Biochemist: The target is the TATA-box-binding protein of Meloidogyne, which recognizes promoter DNA.

Its sequence is: MNKPKIQNVVSTVTLLQEDNSCLDLDFISKQLENAKYDPKKFSALIIRNFEPIRSTALLFSNGRLVCVGTKSSAQALEAVKNFTKQIARVRPTTIKEGTFKIQNIVSSFRFPKALNLPALYDTLRIVPYEWFSPYISFNQEIFPGMCLRIKNSTIVVLLFTTGKCIITGAKKEEDVYNIHNNIYETIAIFMKR

The starting minibinder, 63 residues long, is: SDEEILKKFRKAFKMIKKTKDIEKKKDLLYALIYFFRKYANKSEKFKETYLEFHHELSKALDQ

Predicted structure:
């Protein structure tokens, strides 16, 4: 079984200054060697770290920090703490209690062969799949794959003719593995010879 | 308005597609997808745009 690989975890926190004022992103960017801030292009200060965890932070003036590029929930927490310490050395800030959140987990897996998506689509529309009860989109002129929107969930599964698959919208790593386990054998039936 | 929202995100997407550094491009796509998610089911045009972002991400993941 080809287990899914976590490609990215998006996480967020809110940073506070003691006086509740907005962060001076221009000042902060000038104090950090690994930061870029061009408000004409993008409203966030972009900070890139390569050690110990390769990750990117987008810091907004209201104190919101978005962290991307991490490969696990544990790495996401560590990366956010590292960015927070880095910023705090330049401008005293603290993490607002209870604001760390895993926002999105993107993962991928691959079938060993190409998929017959037209046949899968026709079957999924007819056979009741109580497990994931997907809302299905399939229009190869717009998107060269099939989209399974999992009912009562933030999770979307994207299937490509090549056999490549993306699971996106998960907020827990467990849900990635559970979705994969629930759908793999059903979709595998539609591998091309 | 819906058109203004789509125009803003599509402009960002166009700039991200031009990014040469593949690791930076992937990070920006992850951020773009995150910010767009709350609109992703708003209409068929939004759903299509969301899928387009993931298609670009899929291509970037192969590099």
């Amino acid at each position: 079984m080809n287990k899914p690989k976590i490609q990215n975890v998006v996480s967020t926190v809110t940073l506070l200054q003691e006086d509740n004022s907005c962060l001076d992103l221009d000042f902060i960017s000038k104090q950090l060697e690994n930061a870029k801030y061009d408000p004409k292009k993008f409203s966030a200060l972009i900070i890139r770290n390569f050690e110990p965890i390769r990750s990117t932070a987008l810091l907004f003036s209201n104190g919101r920090l978005v962290c991307v590029g991490t490969k696990s929930s544990a790495q996401a927490l560590e990366a956010v703490k590292n960015f927070t310490k880095q910023i705090a050395r330049v401008r005293p800030t603290t993490i607002k209690e209870g604001t760390f959140k895993i926002q999105n987990i993107v993962s991928s897996f691959r079938f060993p062969k190409a998929l017959n998506l037209p046949a899968l689509y026709d079957t999924l529309r007819i056979v009741p799949y109580e497990w994931f009860s997907p809302y299905i989109s399939f229009n190869q002129e717009i998107f060269p794959g099939m989209c399974l929107r999992i009912k009562n969930s933030t999770i979307v599964v994207l299937l490509f003719t090549t056999g490549k698959c993306i699971i996106t919208g998960a907020k827990k790593e467990e849900d990635v593995y559970n979705i994969h386990n629930n759908i793999y054998e059903t979709i595998a039936i539609f591998m091309k010879r | 308005s819906d058109e203004e929202i789509l125009k803003k995100f599509r402009k960002a997407f166009k700039m991200i597609k031009k990014t040469k550094d593949i690791e930076k491009k992937k990070d920006l796509l992850y951020a773009l997808i995150y910010f767009f998610r709350k609109y992703a089911n708003k209409s068929e045009k939004f759903k299509e745009t969301y899928l387009e972002f993931h298609h670009e991400l899929s291509k970037a993941l192969d590099q």

Where does it sit?

Structural biologist: Its helices 2 and 3 lie along the target's beta strands, where hydrophobic side chains mix with polar and basic ones. All structures here are predictions, and each verdict on binding comes from scoring their interfaces, not from measurement.

Biochemist: Trial 1 makes D27L and R37Y in helix 2. What do the original residues do?

Structural biologist: D27 hydrogen-bonds to target T56 and touches V68, while R37 lies near the target's like-charged K171. The variant ranks lower than the start, which remains the current lead. No reliable pose emerges, though leucine cannot make aspartate's side-chain hydrogen bond, which may matter.

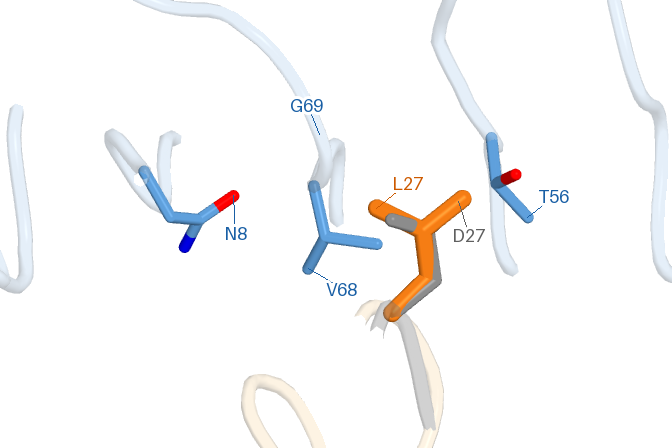
D27L overlaid on the earlier pose, with the old side chain gray, the new one orange, and target N8, T56, V68 and G69 blue. Here and below, any dashes link polar atoms that lie close in one sampled model; the text goes by what most predictions agree on, which may be fewer bonds.

Biochemist: What about E23K with N41Q in trial 2?

Structural biologist: E23, in helix 2, forms a salt bridge with target R54, and loop residue N41 hydrogen-bonds to target R149. This pair also ranks lower. Its placement is uncertain, but lysine would plausibly turn attraction to R54 into repulsion.

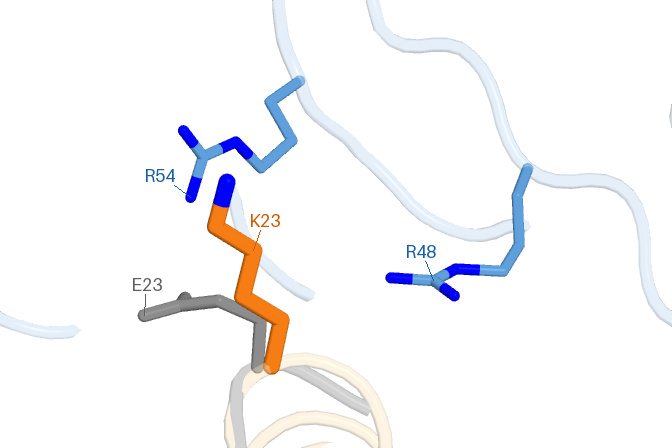
E23K overlaid on the earlier pose, beside target R48 and R54.

Biochemist: Trial 3 combines K24L and Y30F in helix 2.

Structural biologist: K24 rests against target R48, close to the positive K36, and Y30 lies on target N8, V68 and V106. The result ranks far higher and becomes the current lead. L24 keeps the R48 contact, and F30 adds target Q7. Binder F35 also reaches target V66, while binder N41 loses its hydrogen bond. Removing a repelled charge or a hydroxyl near valines could help, but this trial cannot separate them.

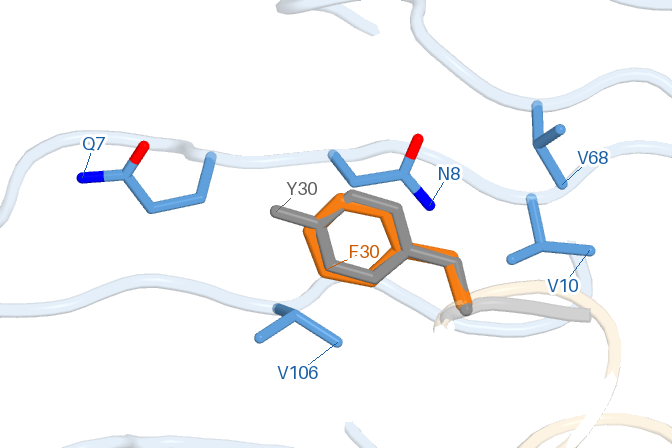
Y30F among target Q7, N8, V10, V68 and V106.

Biochemist: With both carried forward, trial 4 adds D27V and L51I.

Structural biologist: D27 now pairs with target R54 as well as bonding to T56. L51, in helix 3, touches target F143 and C147. The design ranks far lower, with no dependable pose. Valine cannot supply those polar bonds, and both replacements are beta-branched, which helices tend to disfavor.

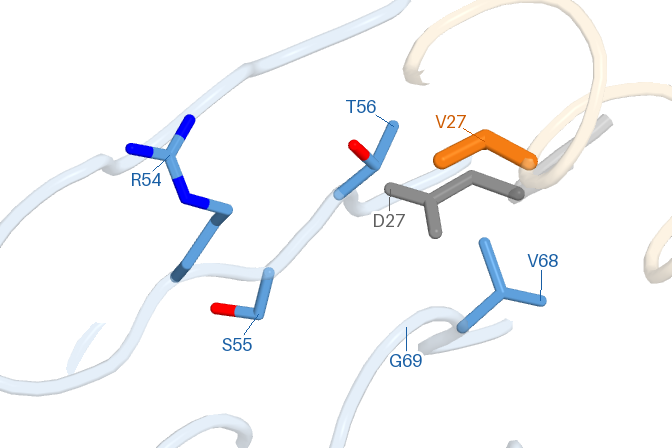
D27V with target R54, S55, T56, V68 and G69.

Biochemist: How do Y34M and S58A fare in trial 5?

Structural biologist: Y34, in helix 2, covers target V10, T12, V66 and Q103 and hydrogen-bonds to R64. S58, in helix 3, touches target F160 and bonds through its backbone to K164. Together the changes rank lower. A58 preserves serine's contacts, but M34 loses T12 and R64, so the missing tyrosine is the likelier cause.

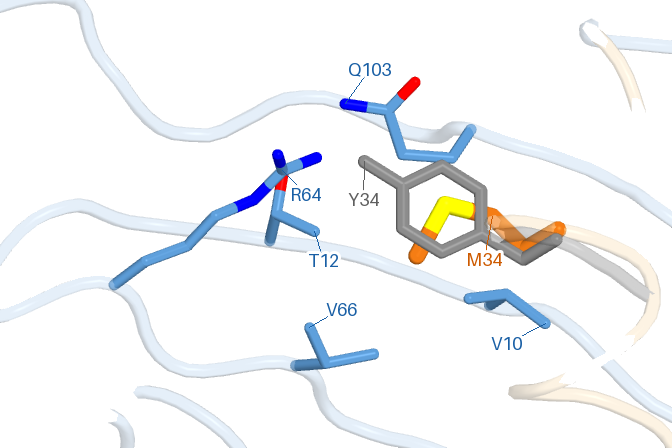
Y34M with target V10, T12, R64, V66 and Q103.

Biochemist: Trial 6 tries F30K and Y34K.

Structural biologist: The two rings cover target V10, V66, V68 and V106, among others. Replacing them ranks far lower, and the binder cannot be placed with confidence. Lysines probably suit this patch poorly, since burying charge against valines is costly and target R64 is nearby.

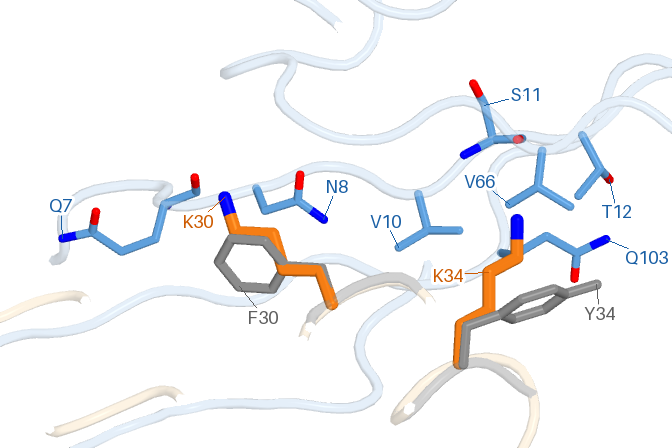
F30K and Y34K overlaid on the earlier pose, near target N8, V10, V66 and Q103.

Biochemist: And trial 7, D27E with R37F?

Structural biologist: D27 holds target R54 and T56, while R37 now bonds to the backbone of target Q103, still near K171. This one ranks far lower. E27 keeps the T56 bond but not the salt bridge, binder E23 also loses R54, and F37 meets target T154. The longer acid may disturb the charge network, although R37F could contribute.

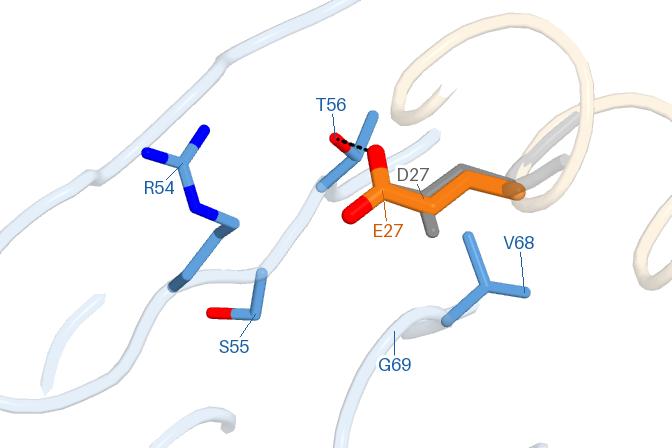
D27E beside target R54, T56, V68 and G69.

Biochemist: Trial 8 makes F35L and R37Q.

Structural biologist: F35, in helix 2, contacts target F60 and V66, and R37 has its bond to target Q103 near K171. The variant ranks higher and takes over as the current lead. L35 only grazes F60, Q37 brushes target Q103, N104 and K171, and binder A31 settles onto target L58. Such light contacts explain little, but relief of charge repulsion is plausible.

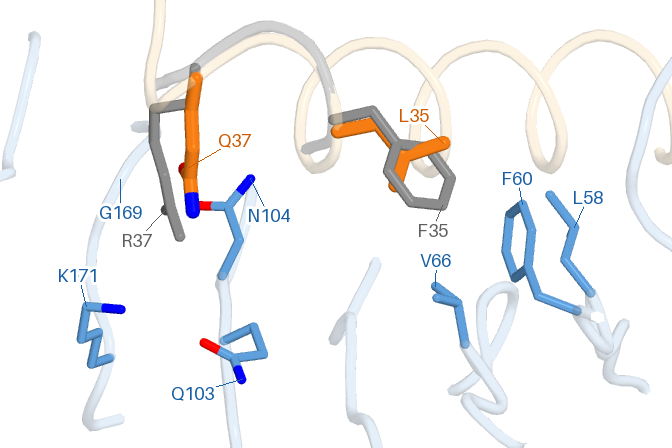
F35L and R37Q with target L58, F60, V66, Q103, N104 and K171.

Biochemist: From that design, trial 9 introduces A31Q and D62T.

Structural biologist: A31, in helix 2, sits against target L58, and D62, in helix 3, forms salt bridges with target R110 and K164. The ranking is far lower. The binder adopts a different pose, with Q31 on target F138 and L158, and T62 on target F60 and R64. Crowding at 31 or lost charge pairing at 62 might disfavor the earlier arrangement.

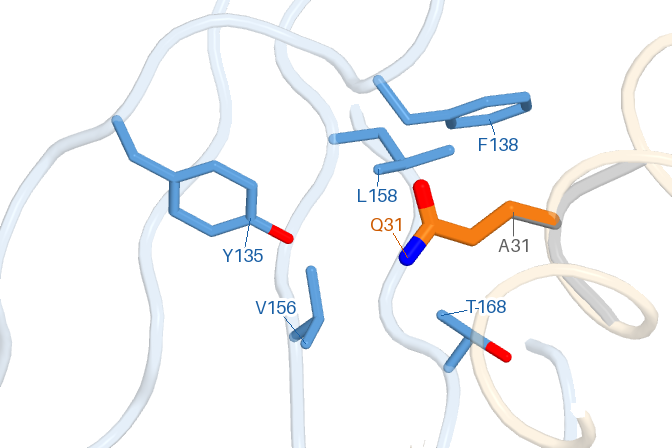
A31Q near target F138 and L158, with the old binder laid onto the new pose.

Biochemist: What happens with K11Q and S58P in trial 10?

Structural biologist: K11, in helix 1, just reaches target K40, while S58 engages target F160 and K164. The pair ranks lower. Q11 stays peripheral, and P58 touches target F160 and I166 but lacks the K164 bond. Binder H54 also loses its hydrogen bond to target T168, suggesting that proline distorts helix 3.

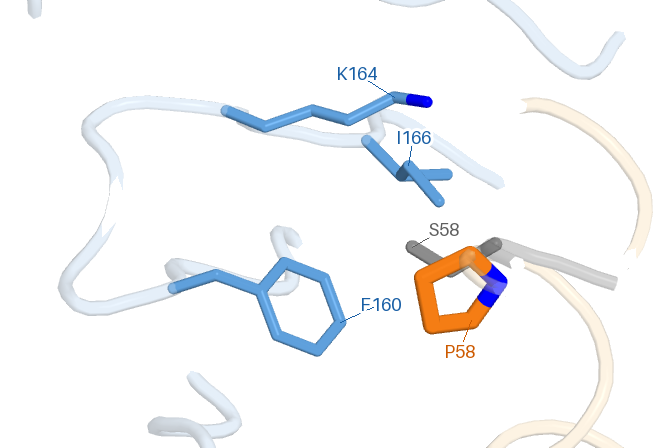
S58P with target F160, K164 and I166.

Biochemist: Trial 11 pairs F30T with L35R.

Structural biologist: F30 spans target Q7, N8, V68 and V106, whereas L35 skims target F60. This design ranks lower than the current lead. T30 retains only N8, gaining a hydrogen bond there, and R35 leans on F60. The new bond probably cannot replace the ring's coverage, and another positive charge may be unwelcome.

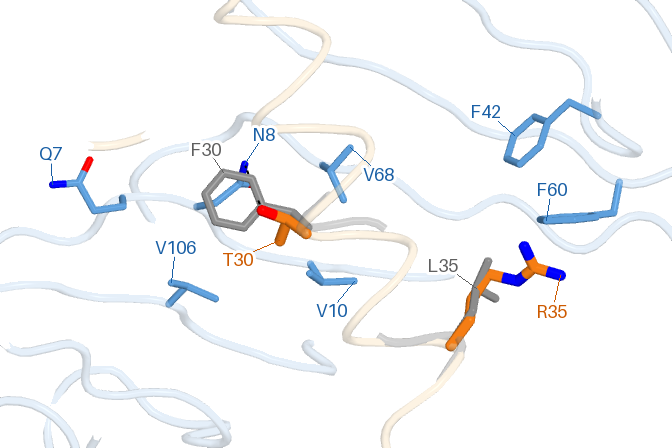
F30T and L35R with target Q7, N8, F60, V68 and V106.

Biochemist: What of L24F and D62F in trial 12?

Structural biologist: L24 touches target R48, and D62 pairs with target R110 and K164. The ranking is essentially unchanged, so the current lead stays. F24 adds target I46, and F62 contacts target S108, K164 and I166, with a backbone bond to K164. New packing may offset the lost salt bridges and the hydrogen bonds that binder H54 and S58 give up.

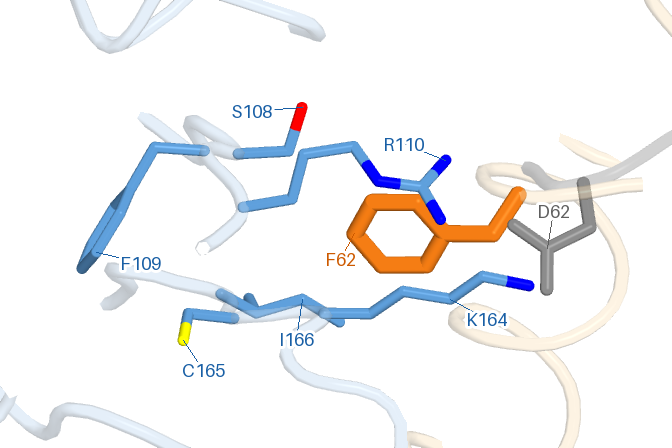
D62F among target S108, R110, K164 and I166.

Biochemist: Trial 13 brings Y34R and L51F.

Structural biologist: Y34 lies over target V10, T12, V66 and Q103, bonding to R64, and L51 meets target F143 and C147. These changes rank far lower. R34 bonds to Q103 but loses T12 and V66 and puts positive charge beside R64. F51 trades C147 for target L158. Repulsion is a likely contributor, though extra bulk at 51 may share the blame.

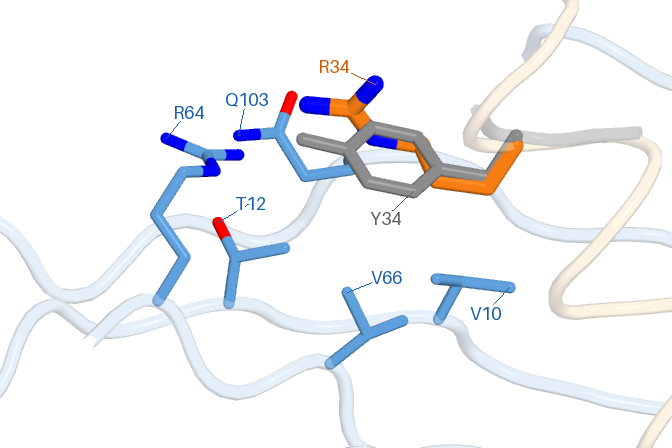
Y34R with target V10, T12, R64, V66 and Q103.

Biochemist: Trial 14 uses F30Y and L35F, restoring two starting residues.

Structural biologist: F30 contacts target Q7, N8, V68 and V106, and L35 scarcely meets target F60. The variant ranks about level and is not kept. Y30 has the same partners, while F35 engages target F60 and V66 and binder A31 leaves target L58. Only K24L and R37Q now distinguish it from the start, so those two together appear sufficient for the predicted gain.

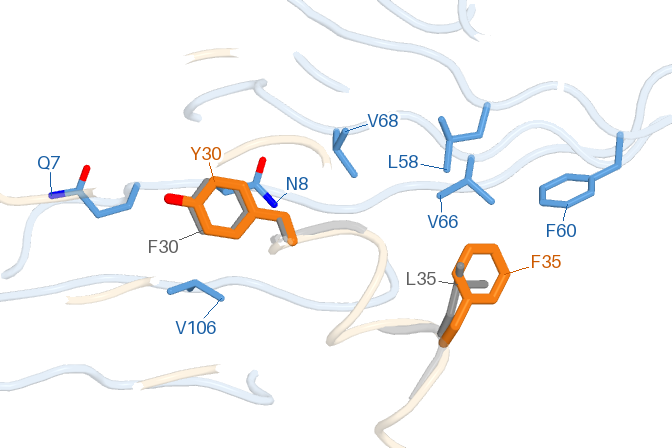
F30Y and L35F with target N8, L58, F60, V66, V68 and V106.

Biochemist: Trial 15 combines D27V and E48I.

Structural biologist: D27 bonds to target R54 and T56, and E48, in helix 3, rests on target I142. The combination ranks far lower and yields no trustworthy pose. Every replacement of D27 accompanies a drop, suggesting its short acidic side chain matters, though it is never changed alone.

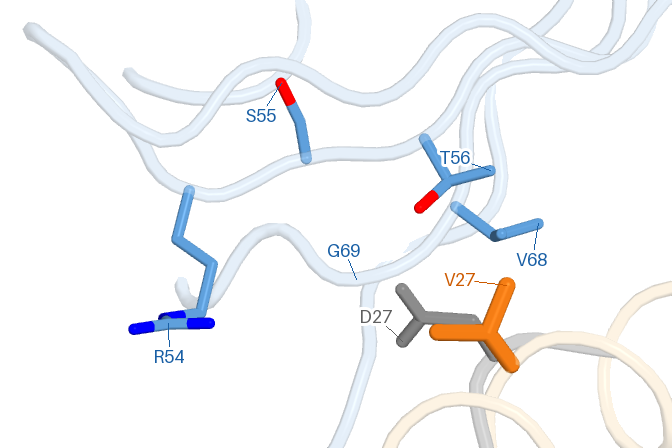
D27V beside target R54, S55, T56, V68 and G69.

Biochemist: Which design ranks highest overall?

Structural biologist: The one from trial 8, carrying K24L, Y30F, F35L and R37Q. It ranks far higher than the start, with a confidently predicted interface.

Its sequence is: SDEEILKKFRKAFKMIKKTKDIELKKDLLFALIYLFQKYANKSEKFKETYLEFHHELSKALDQ

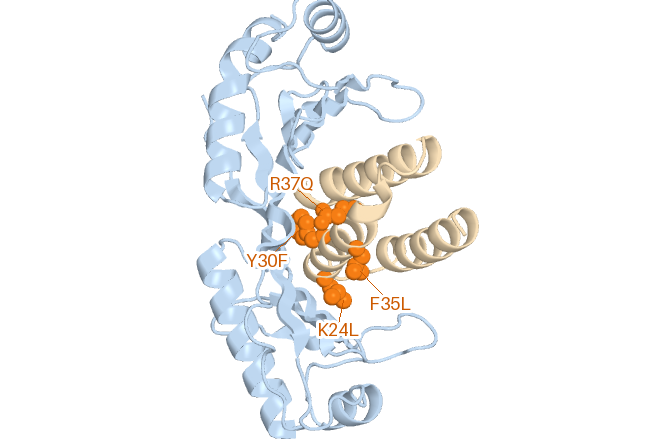
The final complex, with the target pale blue, the binder pale orange, and side chains that differ from the start as orange spheres.

Biochemist: So what does this target want from a binder?

Structural biologist: On helix 2, the predictions favor aromatic rings over the target's valines: phenylalanine or tyrosine at 30, and tyrosine at 34, which also reaches target R64. They favor a small residue at 31, a hydrophobic one at 24 and neutral glutamine at 37. Binder acids D21, E23 and D27 complement target R48 and R54.

On helix 3, the favored design sets L51, H54, H55 and S58 against the target surface around F143, L158 and F160, while position 62 appears to accept either salt bridges or aromatic packing. Since the changes come in pairs, individual preferences remain inferences, but the predictions argue against replacing D27, putting proline in helix 3, or presenting positive charge to this already basic surface.